The starting design is a 123-residue nanobody (VHH) that sits against a largely helical surface of its target, an HTH rpiR-type domain-containing protein from Rhizobium.

Target sequence: MIDISARRTAPHNYHHLNQLIASGQLDFPDQLRQVARFALANPEIVAFESSKTLATLCGVSPTSVSRFVRHVGFKDFREMKVLFQSRLREMAGPEAFSLAL

Starting design: QVQLQESGGGLVQAGSSLRLACAATGSIYRINAMGWYRQAPGKQRGMVAIITYNRRTAYADSVKGRFTISRDNAKNTVYLQMNSLKPEDTATYYCHATVRYDEYDFLDFRFYWGQGTQVTVSS

All structures and outcomes here come from computation, and none has been measured in an experiment. Residues are numbered sequentially along each chain, not by an antibody scheme.

In CDR2, I50, T52, R56 and A58 gather around target L57, with I50 also reaching target I45 and E49. In CDR3, T98 hydrogen-bonds to target E44, while L107, F109 and F111 cover target Y14, P43, L88 and M91. The framework takes part too: Y37 hydrogen-bonds to target E49, M47 rests against that glutamate, and W113 lies on target L99 and A100. Each step alters the parent, meaning the best design so far.

## Step 1: positions 98 and 111

Problem: What does T98E+F111W do to the starting design?

Solution: The modelled interface deteriorates sharply. In the parent, T98 hydrogen-bonds to target E44 and F111 rests on target L88, but the variant cannot be placed reliably. A glutamate beside E44 could repel it, and tryptophan may be too bulky, though the two effects cannot be separated. The parent stays.

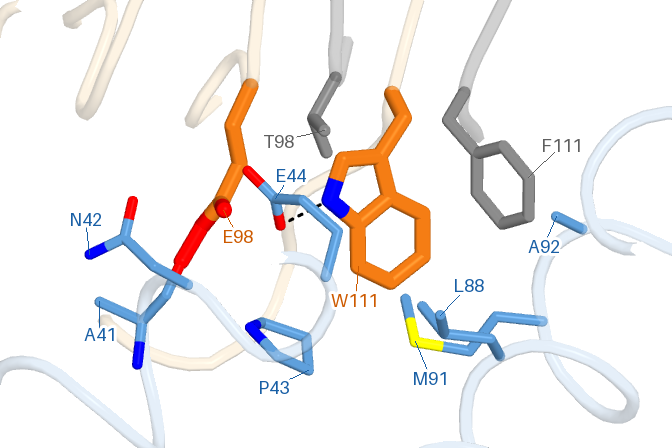
T98E+F111W near target E44, L88 and M91, with old side chains gray, new ones orange and target residues blue. Here and below, any dashes link polar atoms that lie close in one sampled model; the text follows the consensus of the predictions, so the two can differ.

## Step 2: position 56

Problem: How does R56I, in CDR2, affect predicted binding?

Solution: Predicted binding is reduced. R56 lies along target L57, C58 and G59, where a helix runs into a loop, and with isoleucine no dependable binding mode emerges. A branched, nonpolar side chain may suit the exposed backbone of a helix end poorly. The substitution is dropped.

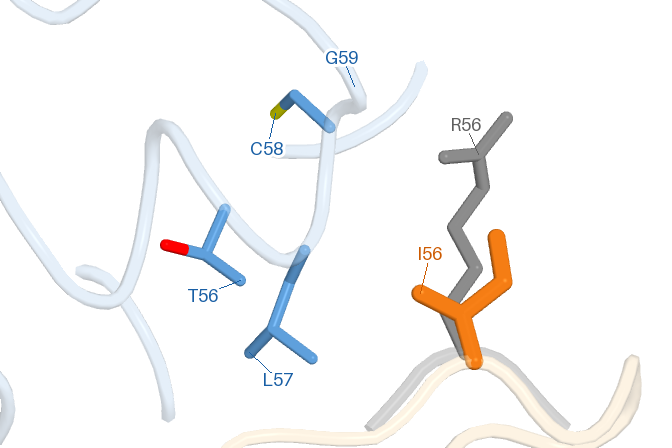
R56I beside target L57, C58 and G59.

## Step 3: position 58

Problem: Is A58L expected to help or hurt?

Solution: It is expected to hurt badly. The methyl group of A58 sits against target L57, and the leucine variant finds no convincing position on the target. There is probably too little room for the longer side chain, and alanine remains.

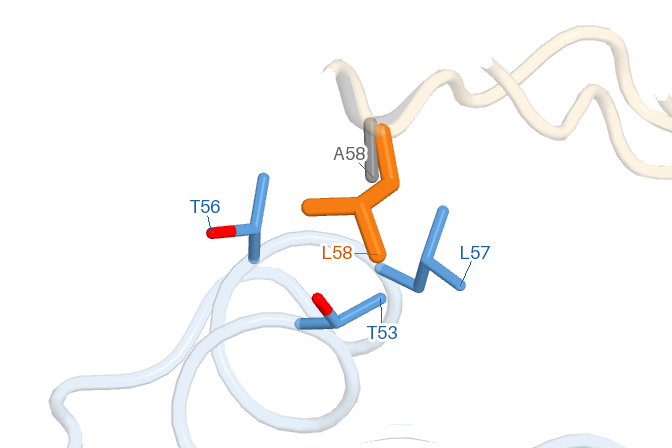
A58L, laid onto the earlier design's pose, with target T53, T56 and L57.

## Step 4: positions 52 and 109

Problem: What follows from T52S+F109Y?

Solution: The modelled interface improves. Y109 keeps the ring's contacts with target P43 and M91 and adds a hydrogen bond to target Y14. S52 only grazes target F38 and L57, against which threonine was packed, and the backbone of binder A33 gains a hydrogen bond to target N42. The new polar contacts may explain the gain, but neither substitution can be credited alone. Both pass into the new parent.

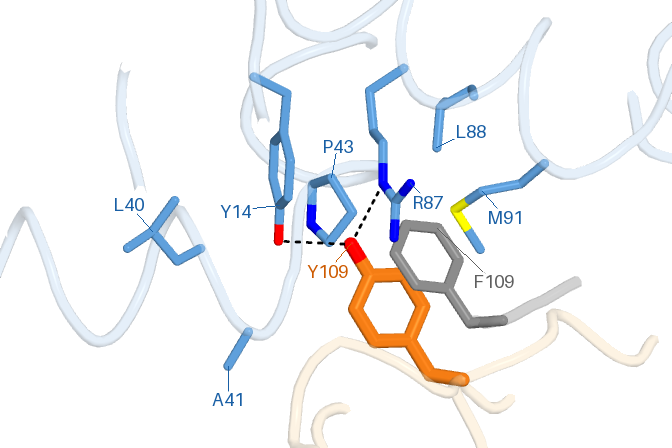
F109Y among target Y14, P43, R87 and M91.

## Step 5: position 107

Problem: How does this parent respond to L107A?

Solution: Predicted affinity is lower. L107 leans on target Y14, and its backbone hydrogen-bonds to target R87. Alanine loses both interactions and merely brushes R87, which suggests that leucine helps position this stretch of CDR3 in this parent. Leucine is kept.

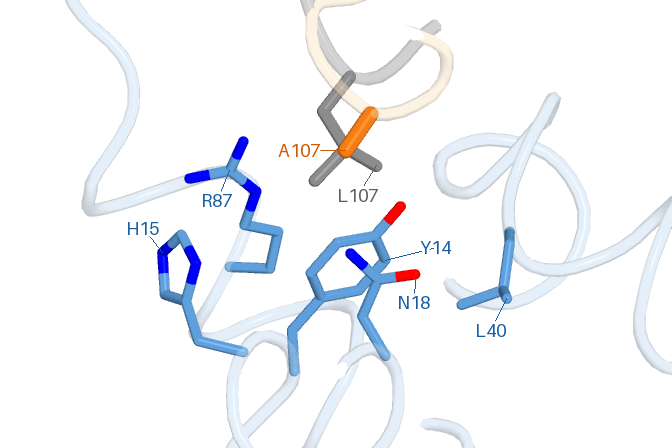
L107A near target Y14, L40 and R87.

## Step 6: positions 107 and 111

Problem: What is the effect of L107W+F111Y?

Solution: The pair is predicted to impair binding. W107 lies on target L40, giving up the contact with target Y14 and the backbone bond to target R87. Where F111 touches target E44, L88 and M91, tyrosine retains only L88. Either larger side chain may fit less snugly, and neither is carried forward.

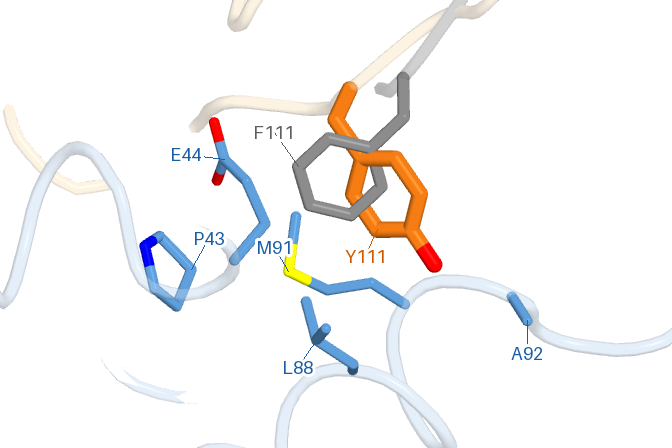
F111Y next to target E44, L88 and M91.

## Step 7: position 56

Problem: What does R56N do to predicted affinity?

Solution: Predicted affinity is higher. Asparagine gives up arginine's contacts with target C58 and G59, but stays against target L57 and hydrogen-bonds to its backbone. Isoleucine's side chain cannot form that bond, so a short polar group seems to suit this helix end. The variant becomes the parent.

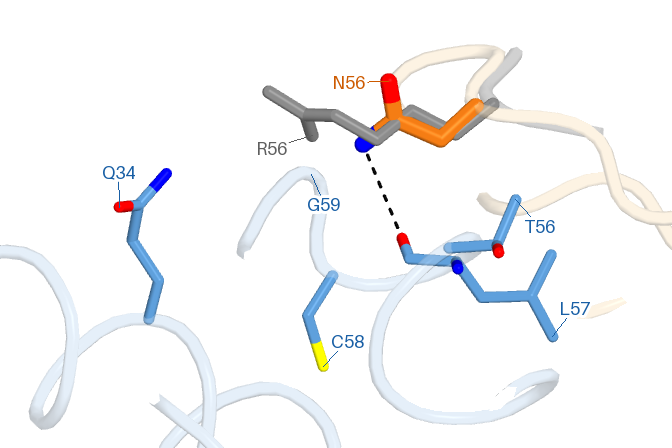
R56N with target T56, L57, C58 and G59.

## Step 8: position 106

Problem: F106T replaces an aromatic ring with a small polar side chain. What happens?

Solution: Predicted binding is essentially unchanged. F106 rests on target L40 and A41, whereas threonine has no consistent contact with the target. The ring apparently contributes little overall, a reminder that a visible contact need not be an important one. The parent is retained.

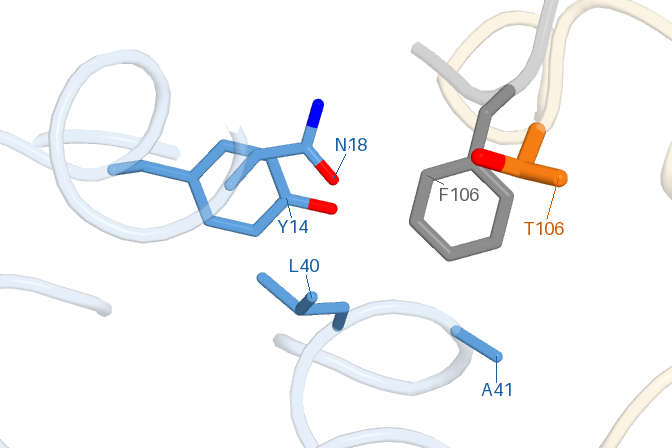
F106T near target L40 and A41.

## Step 9: position 98

Problem: How does T98N fare?

Solution: It is predicted to improve binding. Like threonine, asparagine hydrogen-bonds to target E44, but it also packs against that residue and bonds to the backbone of target A41. Elsewhere, binder A33 comes against target I45, while binder Y109 loses a bond to the backbone of target L40. The amide's ability to bridge neighbouring polar sites plausibly outweighs that loss. N98 joins the parent.

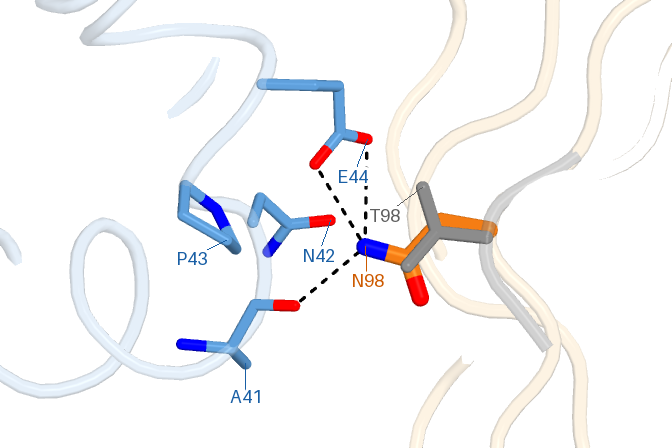
T98N beside target A41, N42, P43 and E44.

## Step 10: position 109

Problem: What does Y109K do to the interface?

Solution: The modelled interface deteriorates. In this parent, Y109 hydrogen-bonds to target Y14 and R87 and lies on target P43 and M91. Lysine keeps Y14 and P43, and adds target A41 and a bond to the target L40 backbone, but loses R87 and M91. Binder W113 also leaves target A100. The missing ring, or a positive charge near R87, may be responsible. Tyrosine stays.

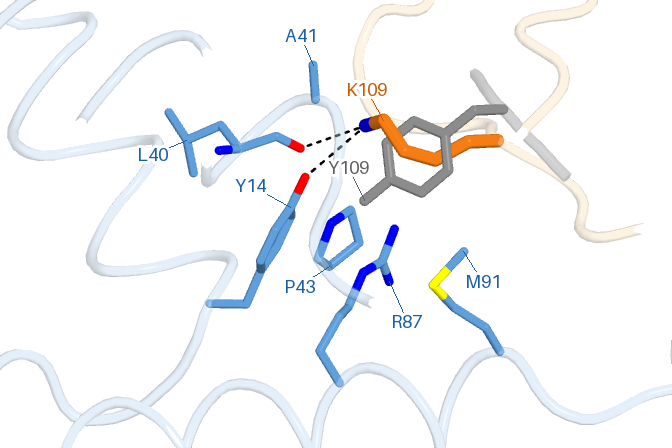
Y109K among target Y14, L40, P43, R87 and M91.

## Step 11: position 107

Problem: What does L107A do in a parent that now carries N56 and N98?

Solution: Predicted binding stays about level. Alanine again loses target Y14 and only skims target R87, while binder Y109 regains its bond to the target L40 backbone. That may compensate, and unlike in step 5, L107 has no backbone bond to R87 to lose. The cost of a substitution can thus depend on its background. The parent keeps leucine.

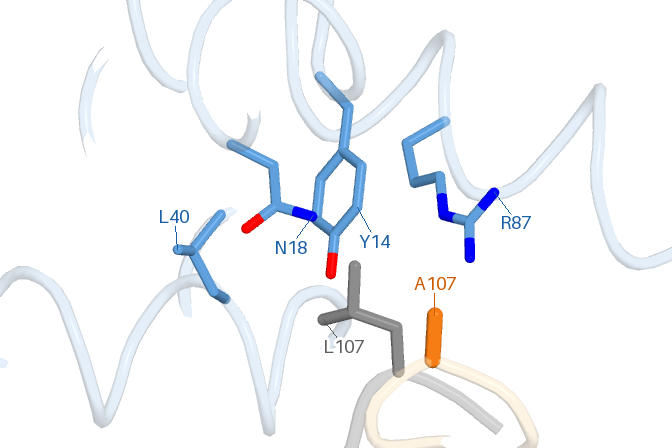
L107A with target Y14, N18, L40 and R87.

## Step 12: positions 51 and 109

Problem: What is expected of I51P+Y109V?

Solution: Predicted affinity is far lower. Valine loses tyrosine's bonds to target Y14 and R87 and makes only glancing contact with target A41 and M91. Proline loses isoleucine's faint touch on target L57. Binder A33 and I50 both leave target I45, and A33 loses its bond to target N42, although binder D61 gains a salt bridge to target K52. Proline may distort the CDR2 strand and valine may leave a gap, but their shares are unknown. Both are discarded.

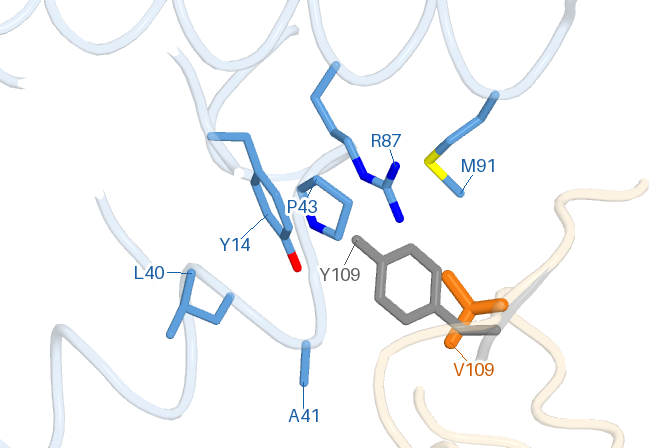
Y109V near target Y14, A41, P43, R87 and M91.

## Step 13: position 109

Problem: Y109F removes the hydroxyl introduced in step 4. What is the result?

Solution: Predicted affinity hardly moves. Phenylalanine loses the hydrogen bonds to target Y14 and R87, but keeps target P43 and M91 and adds target A41. The ring therefore seems to matter more than the hydroxyl, which cautions against attributing step 4 to tyrosine alone. The parent is unchanged.

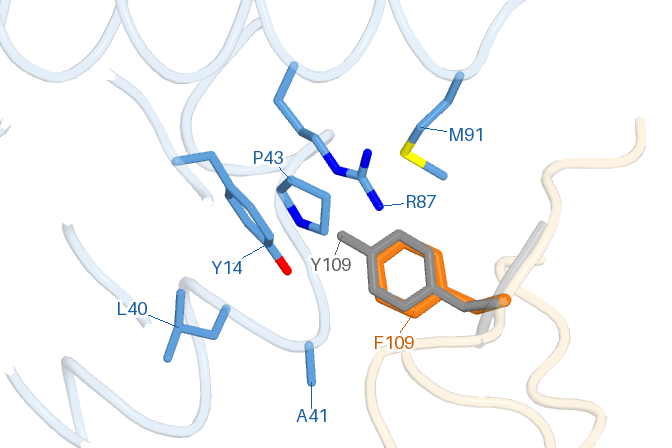
Y109F among target Y14, A41, P43, R87 and M91.

## Step 14: positions 109 and 111

Problem: Y109W+F111Y keeps both positions aromatic. How does it compare with the parent?

Solution: Predicted binding is greatly reduced. W109 lies on target P43 and L88, without the bonds to target Y14 and R87. Y111 keeps L88 and reaches target A100 but leaves target E44, and neither ring now covers target M91. Binder F106 also loses target L40, while binder Y37 gains packing against target E49. The enlarged rings may crowd each other out of place. Neither is kept.

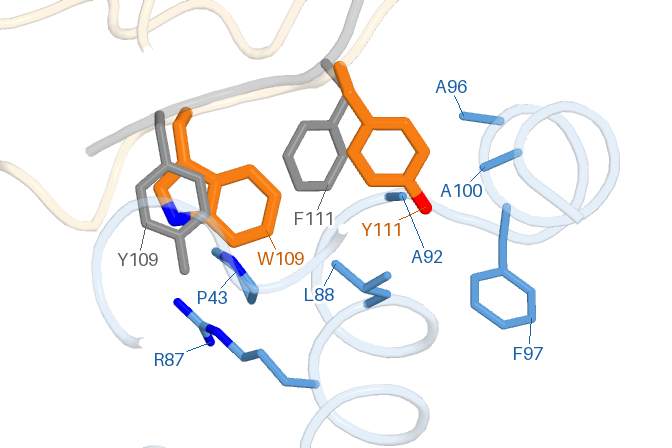
Y109W+F111Y near target P43, R87, L88 and A100.

## Step 15: position 58

Problem: A58S adds a hydroxyl group. What does it do?

Solution: It is predicted to impair binding severely. A58 nestles against target T56 and L57, and the serine variant has no reliable bound arrangement. Burying a hydroxyl without a partner could be costly. Together with A58L, this suggests a site that needs something both small and nonpolar. Alanine stays.

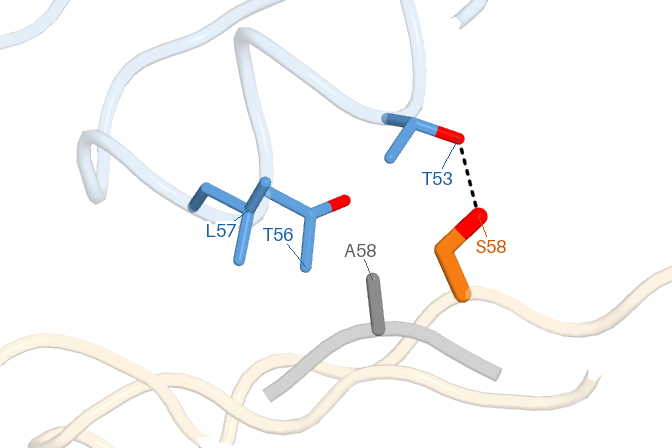
A58S facing target T53, T56 and L57.

## Step 16: positions 50 and 58

Problem: What comes of I50H+A58L?

Solution: The modelled interface deteriorates greatly. In the parent, I50 touches target I45, E49 and L57, and A58 touches target T56 and L57, but the variant's placement is uncertain. Histidine may suit this mostly nonpolar patch poorly. However, A58L alone has a similar effect in step 3, so the part played by I50H is unknown. The parent stands.

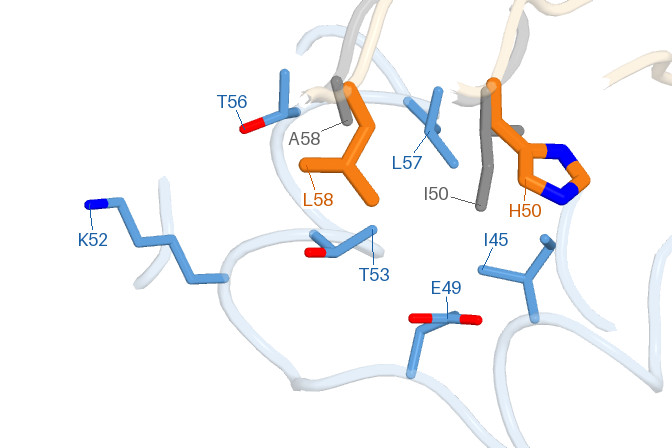
I50H+A58L, laid onto the earlier design's pose, with target I45, E49, T56 and L57.

## Step 17: position 98

Problem: N98H exchanges one hydrogen-bonding side chain for another. Is it expected to help or hurt?

Solution: It is expected to hurt a great deal. N98 bonds to target E44 and the backbone of target A41, whereas histidine yields no trustworthy complex. Its ring may be too large or too rigid for a site that accepts threonine and asparagine. The substitution is not adopted.

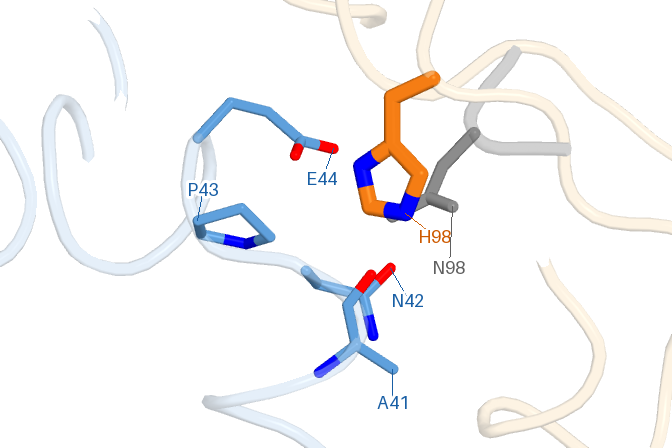
N98H beside target A41, N42, P43 and E44.

## What this target wants from a binder

The best design is the one from step 9, which carries T52S+R56N+T98N+F109Y. Its predicted binding is much improved over the start, and its interface is modelled with confidence.

Final design: QVQLQESGGGLVQAGSSLRLACAATGSIYRINAMGWYRQAPGKQRGMVAIISYNRNTAYADSVKGRFTISRDNAKNTVYLQMNSLKPEDTATYYCHANVRYDEYDFLDYRFYWGQGTQVTVSS

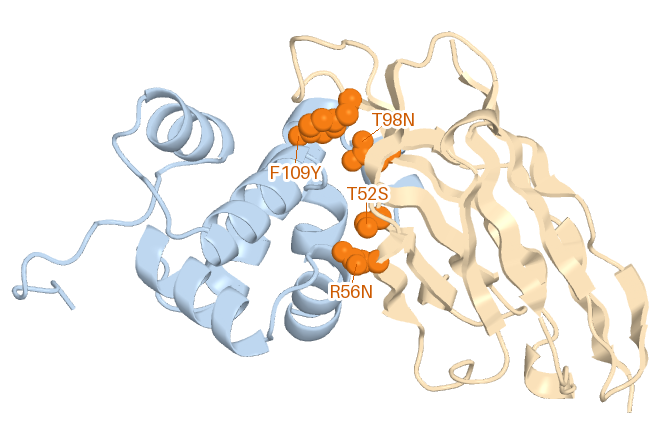
The whole final complex, with the target pale blue, the binder pale orange and the side chains that differ from the start as orange spheres.

The predictions favor short polar side chains where the target offers backbone to bond with. Asparagine at binder position 98 bridges target A41 and E44, and asparagine at 56 meets target L57. Histidine at 98 and isoleucine at 56 are disfavored. Glutamate at 98 is suspect, though tried only in a pair.

Around the side chain of target L57, the predictions favor a close, nonpolar fit. Binder position 58 is best left as alanine, avoiding both leucine and serine. Binder I50 covers the neighbouring patch, although its contribution is never isolated.

Over target P43, L88 and M91, the predictions favor single aromatic rings: tyrosine or phenylalanine at binder position 109, and phenylalanine at 111. Lysine at 109 lowers predicted affinity, as does every pair that puts valine or tryptophan there or enlarges 111. Binder F106 and, in the final background, L107 each tolerate a smaller side chain. Framework Y37, M47 and W113 complete the modelled interface at target E49, L99 and A100, but their preferences remain untested.